The target, a DUF4183 domain-containing protein from Ectobacillus (possibly one domain of it): MPPRLVKLFVQANSTFQGNATANTTTTVTPVAARYVAIVDAGMITTGETNIPVASFEDDAGNPATVLPVPGTNVFVNVYVNGVLQQGSLTVLTTTNVRIGAEVLVGVPVVIESVQTTATSTSTINTGSLVIDTTVET

The starting binder, a nanobody: QVQLQESGGGLVQAGGSLRLSCAASGSTFSTDDFGWYRQAPGKEREFVAAIDSDGRTFYADSVKGRFTISRDNAKNTVYLQMNSLKPEDTAVYYCAVQLKGPLVRLYWGQGTQVTVSS

The two are predicted to dock like this:
Amino acid sequence: MPPRLVKLFVQANSTFQGNATANTTTTVTPVAARYVAIVDAGMITTGETNIPVASFEDDAGNPATVLPVPGTNVFVNVYVNGVLQQGSLTVLTTTNVRIGAEVLVGVPVVIESVQTTATSTSTINTGSLVIDTTVET
Amino acid sequence: QVQLQESGGGLVQAGGSLRLSCAASGSTFSTDDFGWYRQAPGKEREFVAAIDSDGRTFYADSVKGRFTISRDNAKNTVYLQMNSLKPEDTAVYYCAVQLKGPLVRLYWGQGTQVTVSS
């Protein structure tokens, strides 16, 4: 009878036992900005008021160069004569706001934006996590 | 419902004067802002003057020094005193009220014709 060739196989099997835990602390910080313009006659056409970005002043009293727009973590409100407007009446871009109504000259328009930022820190405790390995032949 | 009724228009010689009145009803007059606009034939409506609830006034450059807007809260009436009238002032003059609300809008009167002859 001819001799048989036996191949050696080694297999390692690993399992996890125990738990890993995570503790997370999240800090949320809102930052608000306001932009104010006064409606003038050049902003008004039939049925519409269009206010360019350069007509707004920021919180420091400087002319604005970019208006805030809604986005992830940013909401924006438009106030006309101190009253918050429903969103369907206003269209806001980085360069202007269009109001779907004629607004009287001298009326203040305020754009308020709030941006939120969140930072999280996590710690992972793996002290109770165990790896069991068995070797089989 | 807000209603605005203009009066006081008519024909006047250049250099003359007219006083327009705008009687308001159905508004909270003392807290509302008012204005006057005008429209000549074939032209867009243009701003003339405005007065806010605090009595601050605003004027187009073309009328500054000649026209005076005023309000009388006891009579619910807004006035436009027009002096030193020019043929270029010929137009239909409209009173407008700015109502406060979450859908801002102007309400317009029917207009009164002012004609300035040379």

The site lay mostly in loops, along two stretches of the target: Val80 to Leu89, ending in a short helical piece, and Ile99 to Pro108. Residues are numbered sequentially along each chain, without an antibody scheme. All structures and changes in binding were computed, and none was measured.

In the starting model, the binder's CDR3 ran along the first stretch. The backbones of its Gly101 and Val104 hydrogen-bonded to target Gln85, and its Pro102 paired main chain to main chain with target Gln86. Binder Leu103 rested on target Gln86 and Leu89, and binder Asp33, in CDR1, hydrogen-bonded to target Asn81. In the second stretch, target Leu104 sat among binder Tyr37, Ala50, Gln98 and Leu106. Each mutant was made from, and compared with, the best design so far, called the parent.

Phe58Tyr + Leu103Arg + Leu106Ile was strongly disfavored by the calculation. In the parent, CDR2 Phe58 lay against target Gly106, while in CDR3 Leu103 covered target Gln86 and Leu89, and Leu106 met target Glu102 and Leu104. The mutant could not be placed reliably on the target. A charge beside target Leu89 may have been costly, but the three replacements could not be separated.

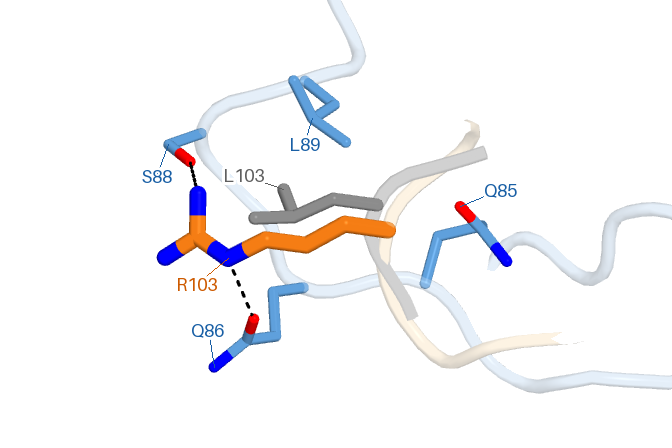
Leu103Arg is shown near target Gln86 and Leu89, with the old side chain gray, the new one orange and the target's residues blue. Here and below, any dashes link polar atoms that lie close in one sampled model; only those that persist from model to model count as bonds in the text.

Asp52Asn + Ser53Tyr + Lys100Arg was expected to help, and became the parent. In CDR2, Asp52 had made no lasting contact, whereas Asn52 hydrogen-bonded to the backbone of target Gly106; an amide can donate a hydrogen bond where a carboxylate cannot. Position 53 held no stable contact either way. In CDR3, Lys100 had leaned on target Asn81, and Arg100 lay on target Val83 instead, while binder Pro102 settled against target Gln86. The contacts pointed to positions 52 and 100, though neither was tested alone.

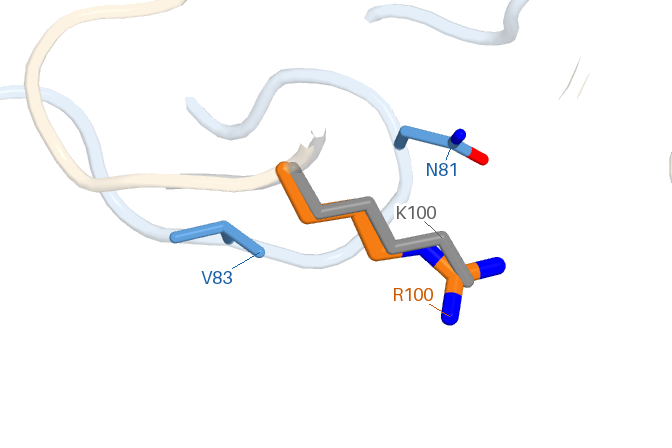
Lys100Arg is shown with target Asn81 and Val83.

Asp33Asn + Phe34Leu + Pro102Asn had lower predicted affinity. In CDR1, Asn33 kept the hydrogen bond to target Asn81 and added contact with target Val107, and residue 34 only grazed target Leu104 before and after. The clearer change was in CDR3, where Asn102 lost the main-chain bond and packing with target Gln86. Proline restricts the backbone, so it may have been holding the loop in shape for that pairing.

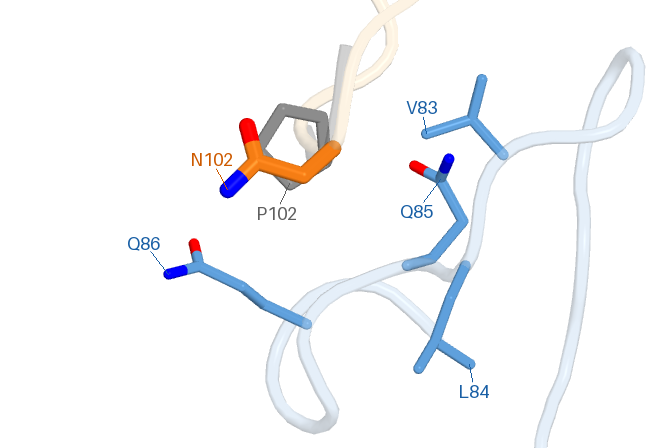
Pro102Asn is shown beside target Val83 through Gln86.

Gln98Gly + Leu103Arg + Val104Asn was predicted to be very harmful. In the parent's CDR3, Gln98 had both touched target Leu104 and hydrogen-bonded to its backbone, while Leu103 and Val104 covered a patch including target Val80 and Leu89. No dependable complex emerged. Removing one side chain and making two others polar probably stripped too much from the loop's binding surface.

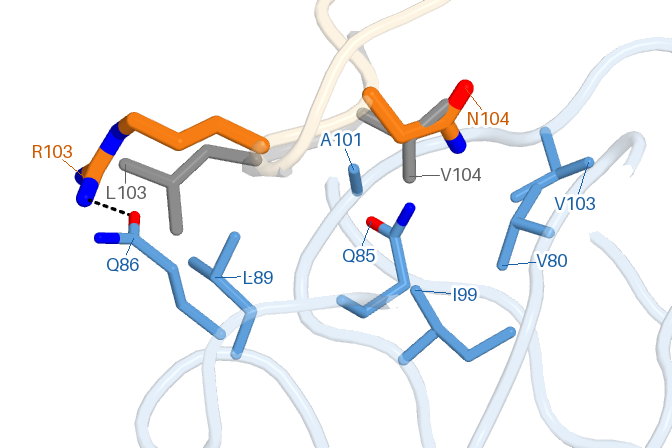
Val104Asn and Leu103Arg are shown with target Val80, Gln85, Gln86 and Leu89.

Asn52Thr + Phe58Leu + Gly101Pro was expected to hurt badly, and its position on the target was uncertain. Binder Asn52 and Phe58 had engaged the target's Val105 and Gly106 segment, and binder Gly101 had bonded to target Gln85. Proline has no backbone NH and little of glycine's freedom, so it may have distorted CDR3, although the CDR2 replacements could also have contributed.

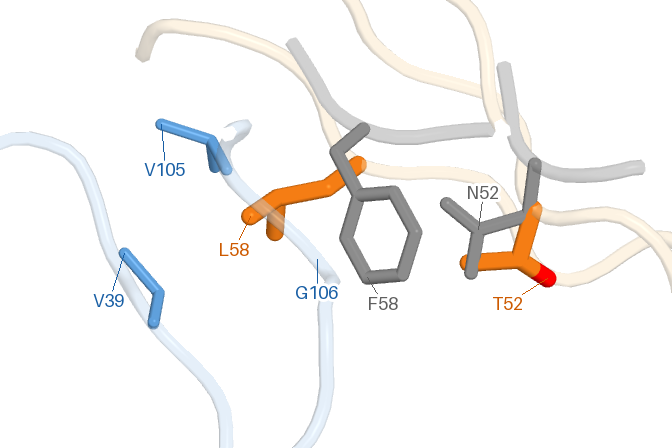
Phe58Leu and Asn52Thr are shown near target Val39, Val105 and Gly106.

With Phe34Ile + Gly101Asn + Leu103Arg, predicted affinity was much lower. Binder residue 34 stayed marginal. Asn101 lost the backbone bond to target Gln85, and Arg103 merely brushed target Gln86, giving up the leucine's contact with target Leu89. Between them, the unchanged Pro102 lost its hold on target Gln86, which suggested that the whole tip of the loop had loosened.

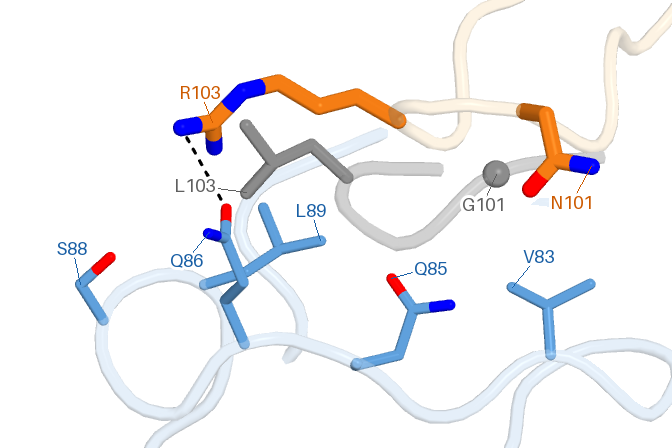
Leu103Arg and Gly101Asn are shown with target Val83, Gln85, Gln86 and Leu89.

Gly101Ala was disfavored by the calculation. The backbone bond to target Gln85 survived, but neighboring binder Pro102 no longer packed against target Gln86. Since one added methyl group was enough, the loop probably needed either the small size of glycine or a backbone conformation that glycine adopts most easily.

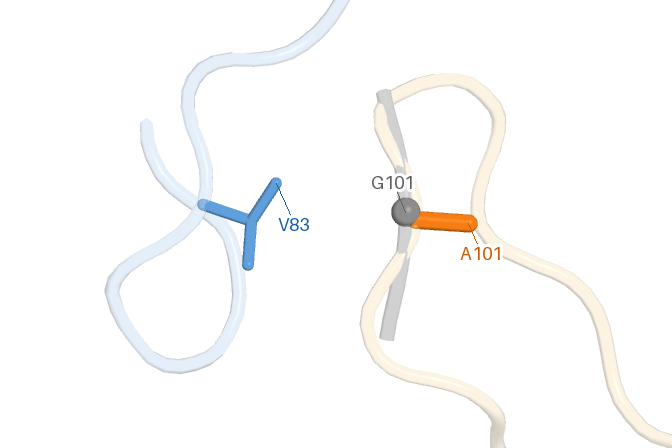
Gly101Ala is shown next to target Val83.

Asp33Thr was predicted to be harmful. The threonine traded the hydrogen bond to target Asn81 for contact with target Leu104 and Val107. Other contacts shifted too: binder Tyr37 gained a bond to the backbone of target Val105, for example, while binder Ala50 lost target Leu104 and binder Leu103 lost target Leu89. The gains apparently did not repay the missing polar contact and the disturbed packing.

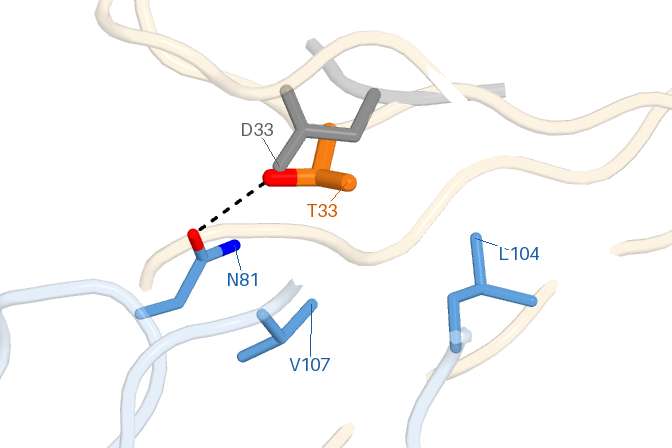
Asp33Thr is shown with target Asn81, Leu104 and Val107.

Gly101Leu + Pro102Val + Arg105Lys gave far lower predicted affinity, with no trustworthy bound arrangement. Binder Arg105 had only skimmed target Ala101 and Glu102, and lysine preserved its charge. The likelier cause was the loss of the glycine and proline, whose backbones had bonded to target Gln85 and Gln86.

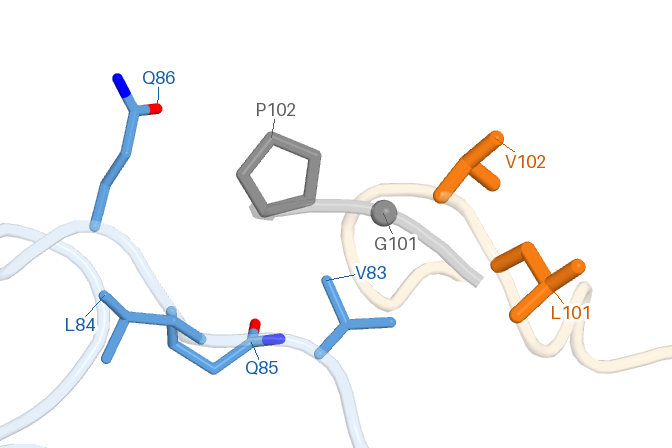
Pro102Val and Gly101Leu are laid onto the parent's pose beside target Val83 through Gln86.

Val104Ile was expected to hurt. Like the valine, binder Ile104 lay against target Val80 and Gln85 and kept its backbone bond to the latter, but it lacked the contact with target Leu89. The extra carbon may have fitted poorly, though so small a difference in contacts did not fully explain the result.

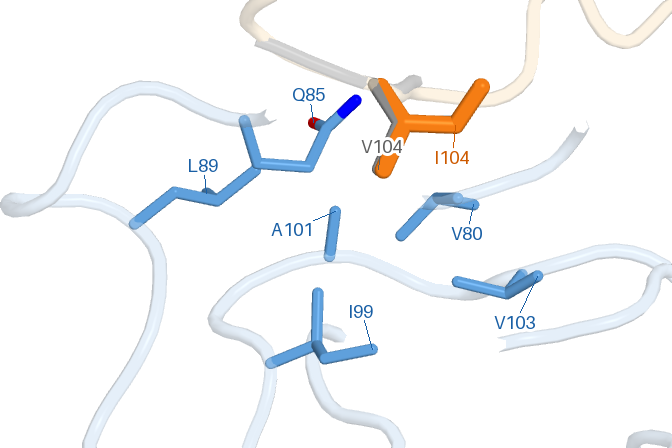
Val104Ile is shown among target Val80, Gln85, Leu89 and Ile99.

Gly101Glu + Pro102Lys + Arg105Ser was heavily disfavored by the calculation, which found no convincing way to seat it. Long, charged side chains replaced the CDR3 pair that had followed target Gln85 and Gln86. Hydrophobic replacements there had fared similarly, so loop shape seemed to matter more than polarity.

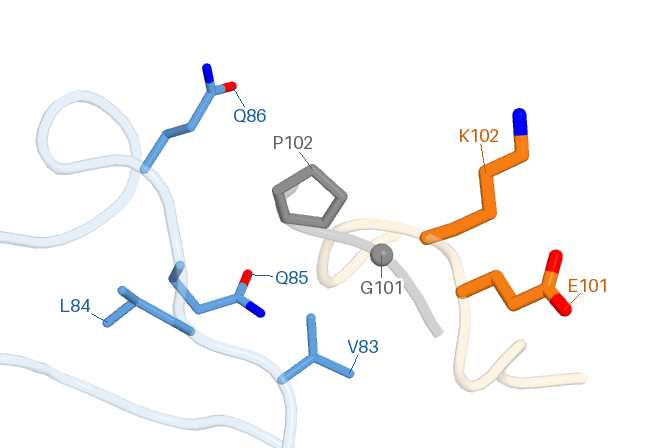
Pro102Lys and Gly101Glu are superimposed on the parent's pose near target Val83 through Gln86.

Asn52Leu + Arg100His + Pro102Gly was predicted to be severely harmful, and left no reliable interface to inspect. Leucine could not reproduce the side-chain bond from binder Asn52 to target Gly106, and histidine was shorter than the arginine that had lain on target Val83. Glycine would also have made the backbone facing target Gln86 more flexible. Any of these could have mattered.

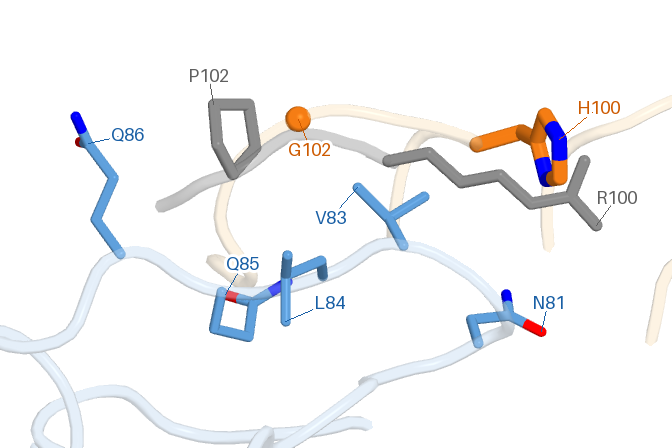
Pro102Gly and Arg100His are laid onto the parent's pose with target Asn81, Val83 and Gln86.

For Phe34Tyr + Leu103Asn + Val104Leu, predicted affinity was lower. Binder Tyr34 remained peripheral, and Asn103 made only glancing contact with target Gln86 and Leu89, which the leucine had covered. The new binder Leu104 reached as far as target Ala101 but lost the backbone bond to target Gln85, and binder Pro102 lost its packing on target Gln86. The wider reach seemed a poor exchange for a closely seated loop.

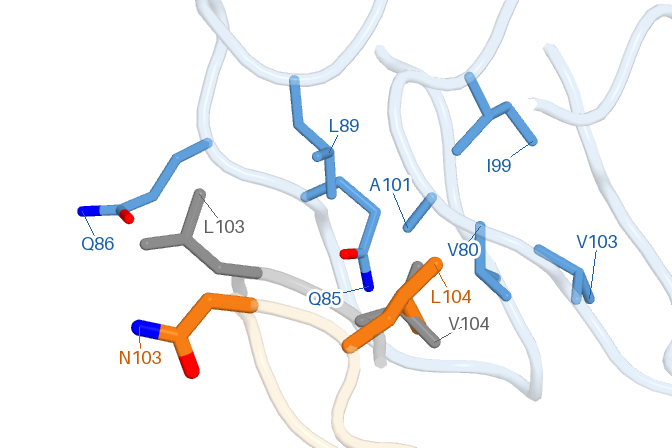
Val104Leu and Leu103Asn are shown with target Val80, Gln85, Gln86, Leu89 and Ala101.

Phe58Met + Pro102Asp + Leu103Tyr was expected to hurt greatly. It removed the CDR2 ring lying on target Val105 and Gly106, along with the CDR3 residues resting on target Gln86. The model gave no well-defined complex, so the cause was unresolved, although losing the proline again was a plausible part of it.

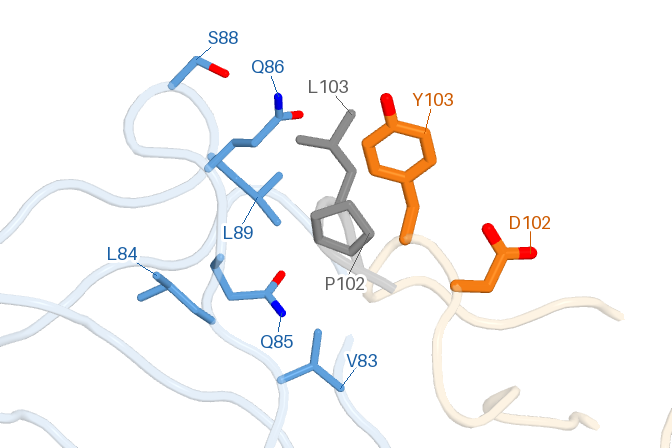
Leu103Tyr and Pro102Asp are superimposed on the parent's pose near target Gln85, Gln86 and Leu89.

Ala50Met was favored by the calculation and was carried forward. In CDR2, the alanine had touched only target Leu104, whereas methionine extended across target Leu104 and Gly106. Binder Tyr37 gained a hydrogen bond to the backbone of target Val105, binder Asn52 switched its bond from target Gly106 to Asn81, and binder Phe47 left target Ala41. The flexible, nonpolar side chain probably filled space that alanine had left open, with its neighbors adjusting around it.

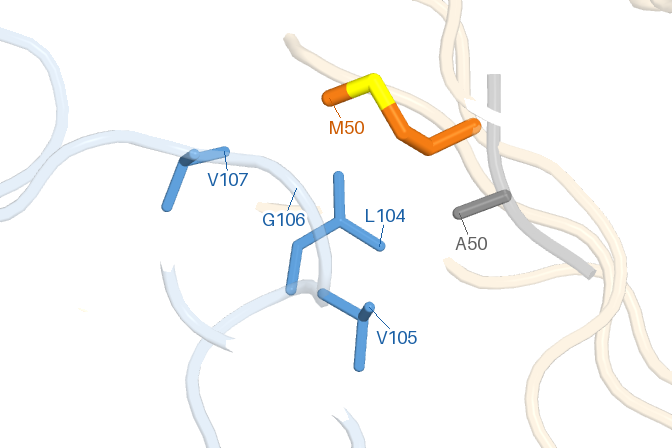
Ala50Met is shown with target Leu104 through Val107.

The best design overall carried Ala50Met + Asp52Asn + Ser53Tyr + Lys100Arg: QVQLQESGGGLVQAGGSLRLSCAASGSTFSTDDFGWYRQAPGKEREFVAMINYDGRTFYADSVKGRFTISRDNAKNTVYLQMNSLKPEDTAVYYCAVQLRGPLVRLYWGQGTQVTVSS

Its predicted affinity was much higher than that of the starting nanobody, and its interface was modelled with moderate confidence.

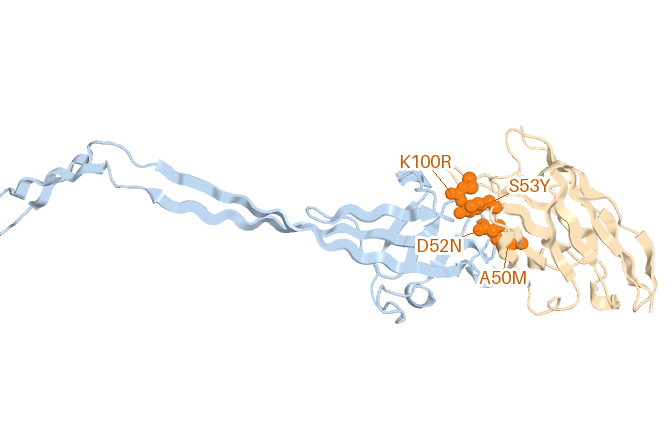
The whole final complex is shown with the target pale blue, the binder pale orange and the side chains that differ from the start as orange spheres.

Against this target, the predictions favored a CDR3 whose backbone could bond to target Gln85 and Gln86 while its nonpolar side chains covered target Val80 and Leu89. In the binder, that meant glycine at 101, proline at 102, leucine at 103 and valine at 104. Single replacements supported Gly101 and Val104, where even one added carbon was disfavored. The case for Pro102 and Leu103 rested on combined mutants.

Around target Leu104 to Gly106, the predictions favored a largely hydrophobic binder surface made of Tyr37, Phe47, Phe58, Leu106 and the longer methionine at 50, with Tyr37 and Gln98 bonding to the target's backbone. Near target Asn81, they favored hydrogen-bonding partners: binder Asp33, preferred over threonine, and Asn52 and Arg100, which arrived together with Tyr53 and could not be credited separately. The changes to avoid, by these calculations, were added bulk at binder 101 or 104, loss of the proline at 102, and polar or charged side chains at 103 and 104.